Changing a minibinder against SdhE, residue by residue

The target is the FAD assembly factor SdhE from Sulfuricella, and the binder is a 91-residue minibinder.

Target sequence: MISEEENSVGDLTPCPSPLTHHSRIRWDCRRGMLELDIVLARFMEQNFERLTQQEVEAFKELLAYSDPDLWGLLQSTDTGVDDNVRKVLLLLRQY

Binder starting sequence: SERERLANYFIETAQYGFDELEEPEAAMFYLERAKEVSGFSLEEIKRLMRERVERLRREGASERSIRRMEALLENFGKGHSYENLRKVLAQ

Every structure and every ranking described here comes from computer prediction, not from a laboratory measurement, so whether any of these designs really binds is unknown.

1. The first design makes one change to the starting binder, E2S in helix 1. It ranks lower than the starting binder, which therefore remains the baseline, the design that the next change is made on. In the baseline, binder E2 forms a salt bridge with target R42, pairing a negative side chain with a positive one. Serine is short and uncharged, so it cannot replace that pairing, and this probably accounts for the loss. The model does not place the variant firmly enough for any new contacts to be read.

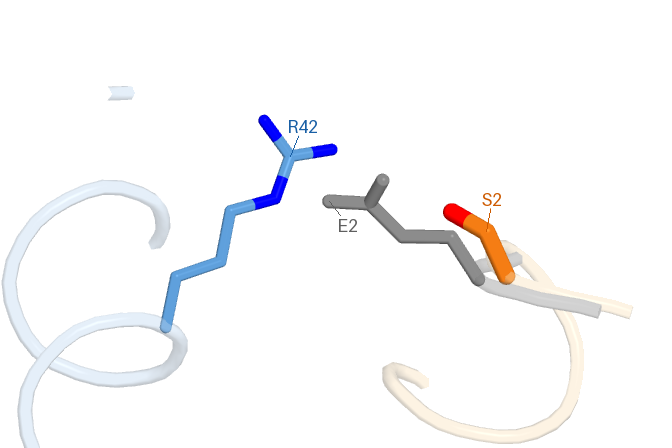
Close-up of E2S, with the old side chain in gray, the new one in orange and target residue R42 in blue. Dashes in these pictures mark polar contacts in a single prediction; only those that persist from model to model count as bonds in the text.

2. The next design carries E23M, in the loop that follows helix 1 of the binder. It ranks far lower, and the baseline is unchanged. Binder E23 lies against target W27, a large aromatic residue. Methionine might seem a natural partner for tryptophan, but it gives up glutamate's negative charge. Target R24 and R26 are close to W27 in sequence, so a negative charge may be favorable in this neighborhood. That is only an inference, because the variant's own placement is too uncertain to show what M23 would touch.

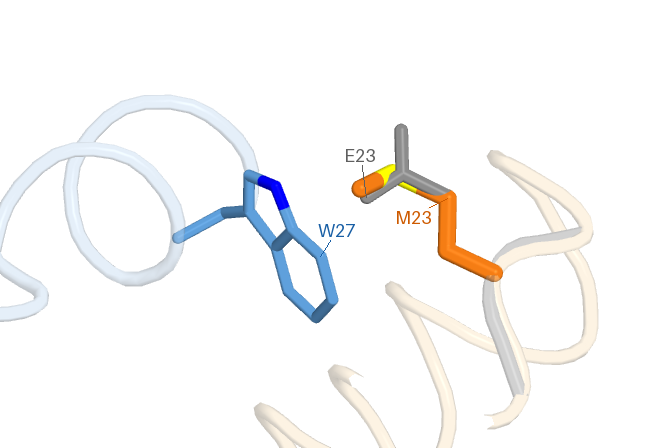
Close-up of E23M, with the variant laid onto the earlier design's pose and target residue W27 drawn.

3. This design combines two changes, F10Y in helix 1 and E23L in the loop after it. The pair is predicted to destabilize the complex strongly, so the baseline stays. Binder F10 sits against target D37 and A41, and binder E23 against target W27. Tyrosine keeps the aromatic ring but adds a polar hydroxyl, while leucine removes the negative charge at position 23. Either could be costly, and this design cannot say which is. Again the predicted placement is too unsure for the new contacts to be trusted.

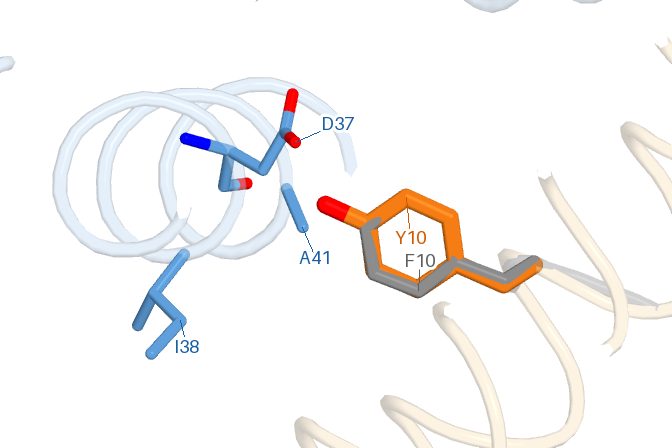
Close-up of F10Y, with the variant laid onto the earlier design's pose and target residues D37, I38 and A41 drawn.

4. Here the single change is Y9E, in helix 1. The design ranks far lower than the baseline, which is kept. Binder Y9 is a broad contact: its side chain covers target R26, A41, M44 and E45. Glutamate has no ring to spread over A41 and M44, and it brings a negative charge toward E45, which is also negative. Both features plausibly hurt, although the model gives no dependable position for E9.

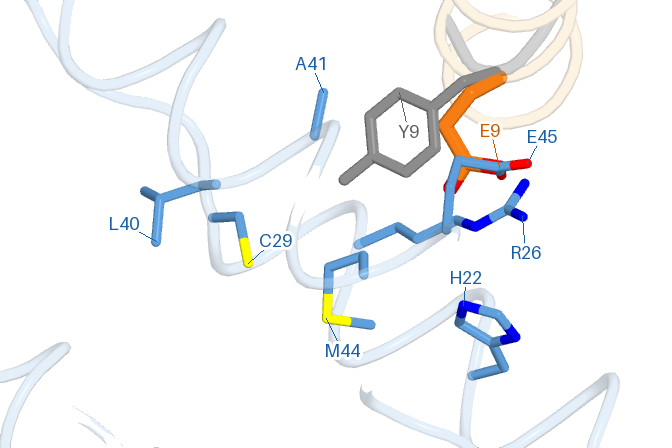
Close-up of Y9E, with the variant laid onto the earlier design's pose and target residues including R26, A41, M44 and E45 drawn.

5. Two changes come together in this design, L42N in helix 3 and E74K in helix 4. It ranks higher than the baseline and becomes the new one, so N42 and K74 are carried forward. Neither position has a lasting contact with the target, before or after. The first change swaps a greasy side chain for a polar one, and the second turns a negative charge into a positive one. The contacts do not explain the gain, and the credit cannot be divided between the two.

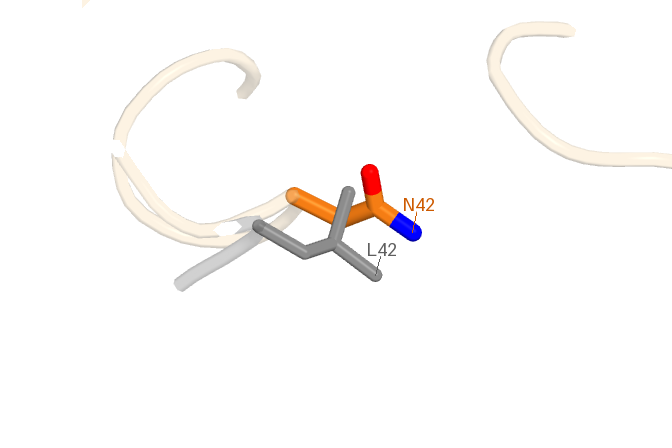
Close-up of L42N, with no target residue close enough to be drawn.

6. The change in this design is M28Q, in helix 2. It ranks lower, and the baseline with N42 and K74 stands. Binder M28 has no steady contact with the target, and neither does Q28. The change replaces a hydrophobic side chain with a polar one of similar length. Since nothing at the interface is seen to change at this position, the contacts leave the drop unexplained.

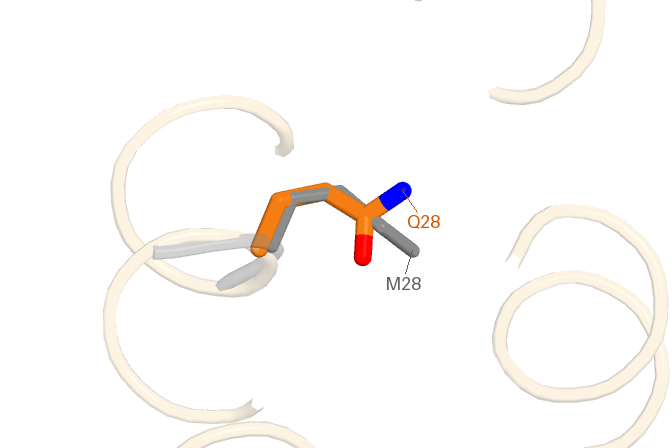
Close-up of M28Q, with the old binder laid onto the new pose and no target residue close enough to be drawn.

7. This design carries A26G, in helix 2. It is predicted to stabilize the complex by a large margin, so G26 joins N42 and K74 in the baseline. Binder A26 rests against target W27; glycine, with no side chain beyond a hydrogen, makes only slight contact with W27 and R30. The smaller residue may leave more room for the bulky tryptophan. Elsewhere, binder L21 now reaches target R24 and binder E36 reaches target L34, while the side chain of binder R33 loses a hydrogen bond to the backbone of target G32.

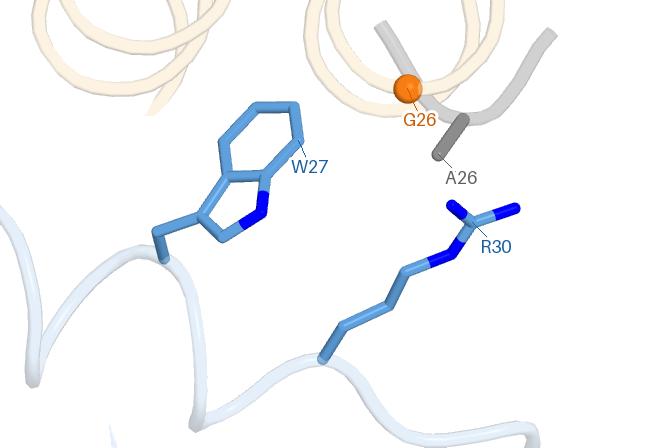
Close-up of A26G, with target residues W27 and R30 drawn.

8. This design tests E23L alone, on the baseline that now holds G26. It ranks far lower, and the baseline does not move. This time the contact can be read: L23 still lies against target W27, just as E23 does. Keeping that contact is evidently not enough. What leucine lacks is the negative charge, the same feature missing from E23M, so the charge is a reasonable suspect. Binder L21 also loses its contact with target R24.

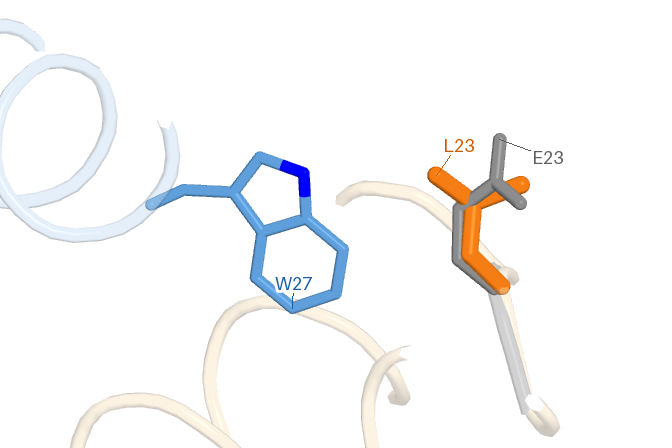
Close-up of E23L, with the old binder laid onto the new pose and target residue W27 drawn.

9. The two changes here are F10M and G17A, both in helix 1. The design ranks far lower than the baseline, which remains in place. M10 keeps contact with target D37 but loses A41, perhaps because a flexible chain does not fill the space of an aromatic ring. A17 gains a contact with target W27 that G17 makes only faintly. Around them, binder T13 loses W27, binder Y9 loses E45, and binder Y16 trades R24 for R26. A new hydrogen bond from binder E20 to target S23 does not offset the drop. The two changes are not separated.

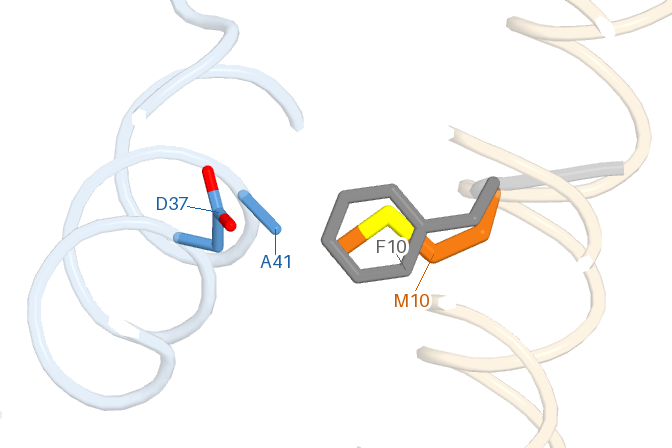
Close-up of F10M, with target residues D37 and A41 drawn.

10. This design joins N8E and T13S, again in helix 1. The result is a far lower ranking and no new baseline. Position 8 has no lasting target contact with either residue. At position 13, threonine touches target R26 and W27; serine keeps R26, adds a hydrogen bond to it, and loses W27. Serine lacks threonine's methyl group, which may explain that lost contact. Binder Y16 also lets go of R24 and W27, so the tryptophan is less well covered. The share owed to each change stays open.

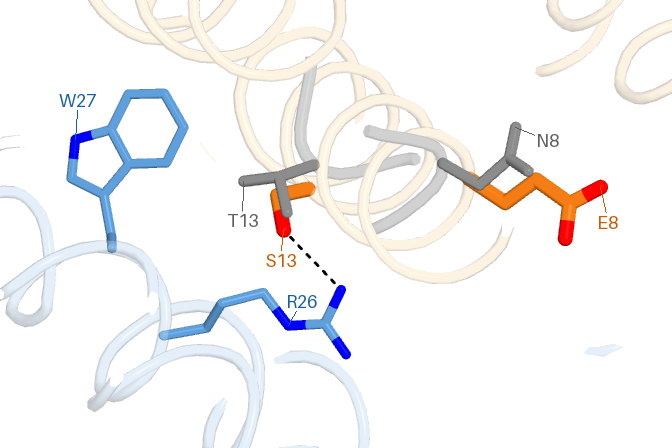
Close-up of T13S and N8E, with target residues R26 and W27 drawn.

11. E12W in helix 1 and F29W in helix 2 are changed together. The design is predicted to be much less stable in complex than the baseline, which is retained. Binder E12 forms a salt bridge with target R26; W12 cannot, and it finds no steady contact of its own. W29 still lies against target R30, as F29 does. Loss of the charge pairing at position 12 is the clearest difference, though the larger ring at position 29 may also contribute.

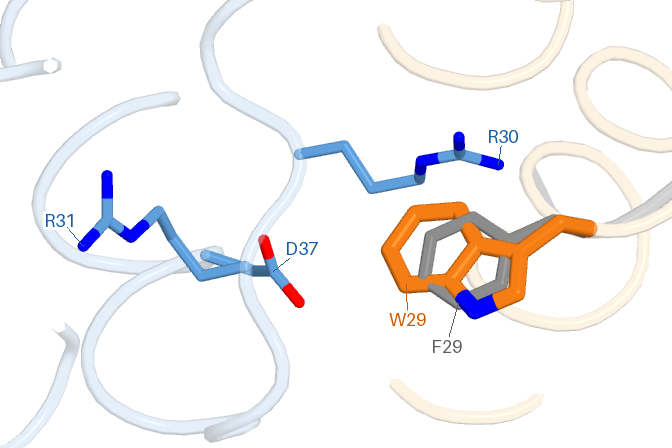
Close-up of F29W, with target residues R30, R31 and D37 drawn.

12. Two neighboring contacts in helix 2 change at once, through Y30E and R33Q. The design ranks lower, and the baseline holds. Binder Y30 touches target W27 and R30, and its side chain hydrogen-bonds to the backbone of R26, W27 and R30; E30 keeps only the contact with R30. Binder R33 has a salt bridge with target D37, contact with L34 and a hydrogen bond to the backbone of R31. Q33 is left with a hydrogen bond to D37, since an uncharged side chain cannot form the salt bridge. Which change matters more is not yet clear.

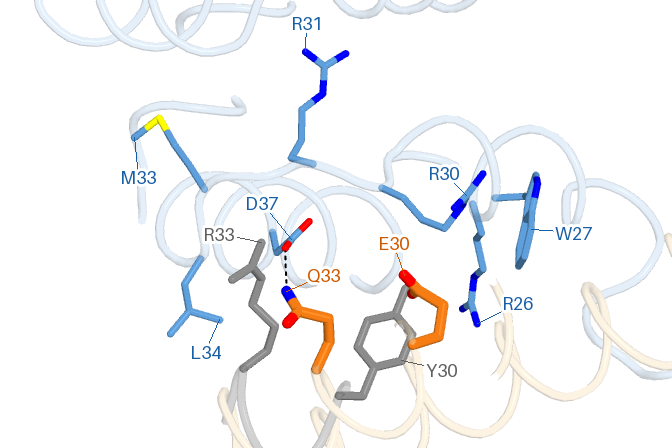
Close-up of R33Q and Y30E, with target residues including W27, R30, L34 and D37 drawn.

13. This design carries Y9W and T13Q, both in helix 1. It ranks far lower, leaving the baseline as it was. W9 still covers target A41, M44 and E45, but it loses R26, including the hydrogen bond made by the binder's own backbone at position 9. Q13 touches R26 but no longer W27. The salt bridge between binder E12 and target R26 disappears too. Larger side chains at these two positions may disturb the fit around R26, though the pair cannot be split.

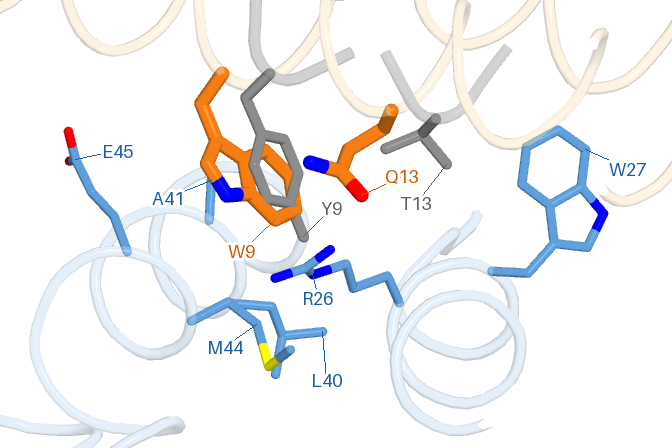
Close-up of Y9W and T13Q, with target residues including R26, W27, A41, M44 and E45 drawn.

14. The single change is Y16D, in helix 1. The design ranks far lower than the baseline, which is kept. Binder Y16 lies against target S23, R24 and W27, whereas D16 has only faint contact with S23 and R26. Aspartate is small and has no ring, so it probably cannot cover the tryptophan. Its negative charge near the arginines does not make up for this.

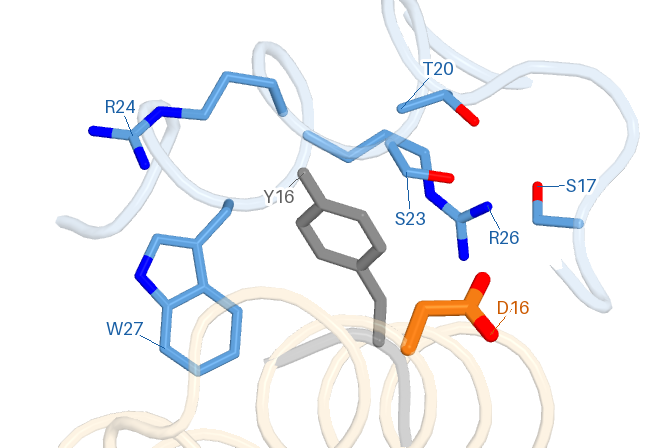
Close-up of Y16D, with target residues including S23, R24, R26 and W27 drawn.

15. Here Y30F removes a single hydroxyl group from helix 2. The design ranks level with the baseline, which stays. F30 keeps its contacts with target W27 and R30 but loses the hydrogen bonds to the backbone of R26, W27 and R30. Two contacts elsewhere also go: the salt bridge between binder R5 and target E45, and the one between binder L21 and target R24. Those hydrogen bonds appear to add little to the predicted ranking.

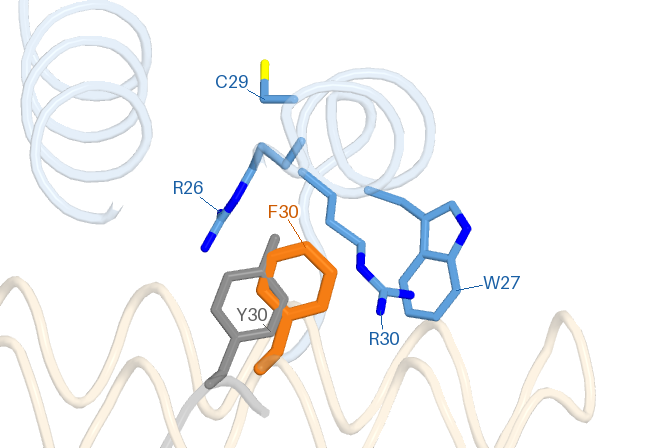
Close-up of Y30F, with target residues R26, W27, C29 and R30 drawn.

16. The same position is tested with Y30E alone. The design ranks about even with the baseline, which again is not replaced. E30 gives up target W27 and the backbone hydrogen bonds but stays against R30, where its negative charge may suit the positive arginine. The comparison also sheds light on the earlier pair: Y30E alone is nearly neutral, while Y30E with R33Q ranks lower, so the loss there points to R33Q.

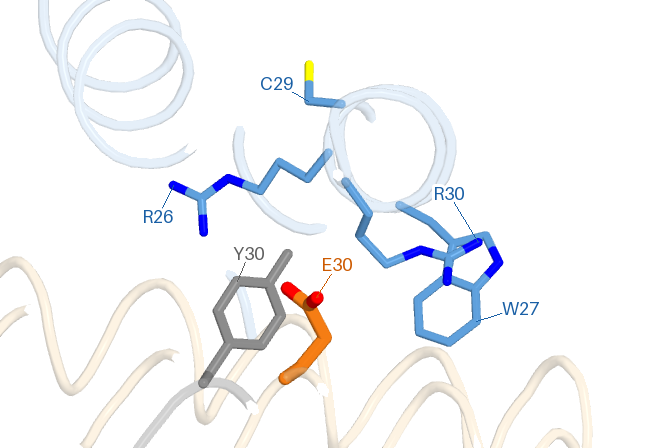
Close-up of Y30E, with target residues R26, W27, C29 and R30 drawn.

The best design overall is therefore the baseline set by A26G, which also carries L42N and E74K. It ranks far higher than the starting binder.

Final binder sequence: SERERLANYFIETAQYGFDELEEPEGAMFYLERAKEVSGFSNEEIKRLMRERVERLRREGASERSIRRMEALLKNFGKGHSYENLRKVLAQ

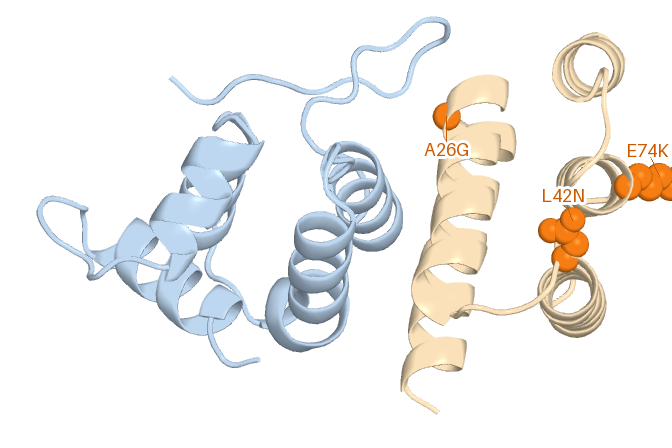
The whole final complex, with the target in pale blue, the binder in pale orange and the side chains that differ from the start shown as orange spheres.

What this target wants from a binder, as far as the predictions show, is a close fit around W27 together with well-placed charges. Helix 1 of the binder carries much of the interface. At position 16 the predictions favor tyrosine, whose ring covers W27; aspartate there ranks far lower. At position 9 they favor tyrosine again, set against R26, A41, M44 and E45. Glutamate alone is strongly disfavored there, and tryptophan also does poorly, though only in company with T13Q. Phenylalanine at position 10 and threonine at position 13 look worth keeping, but every test of them came with a second change.

Charge matters beside shape. The predictions favor glutamate at position 2, facing R42, and probably at position 12, facing R26, although E12W was tried only alongside F29W. Arginine at position 33 suits D37, and the comparison of the two Y30E designs supports keeping it. At position 23, glutamate is favored over both methionine and leucine, even though leucine keeps the contact with W27. A hydrophobic side chain next to a tryptophan is thus not automatically an improvement.

Helix 2 needs a very small residue at position 26, where glycine is strongly preferred to alanine. Position 30 is more forgiving: tyrosine, phenylalanine and glutamate rank about the same, which makes it a sensible place to vary for other reasons.

Away from the interface, methionine is favored over glutamine at position 28, and N42 with K74 over the original pair, for reasons the contacts do not reveal. The predictions advise against removing the charges that face R42 and D37, replacing the tyrosines at 9 and 16 with acidic residues, and adding bulk at position 26.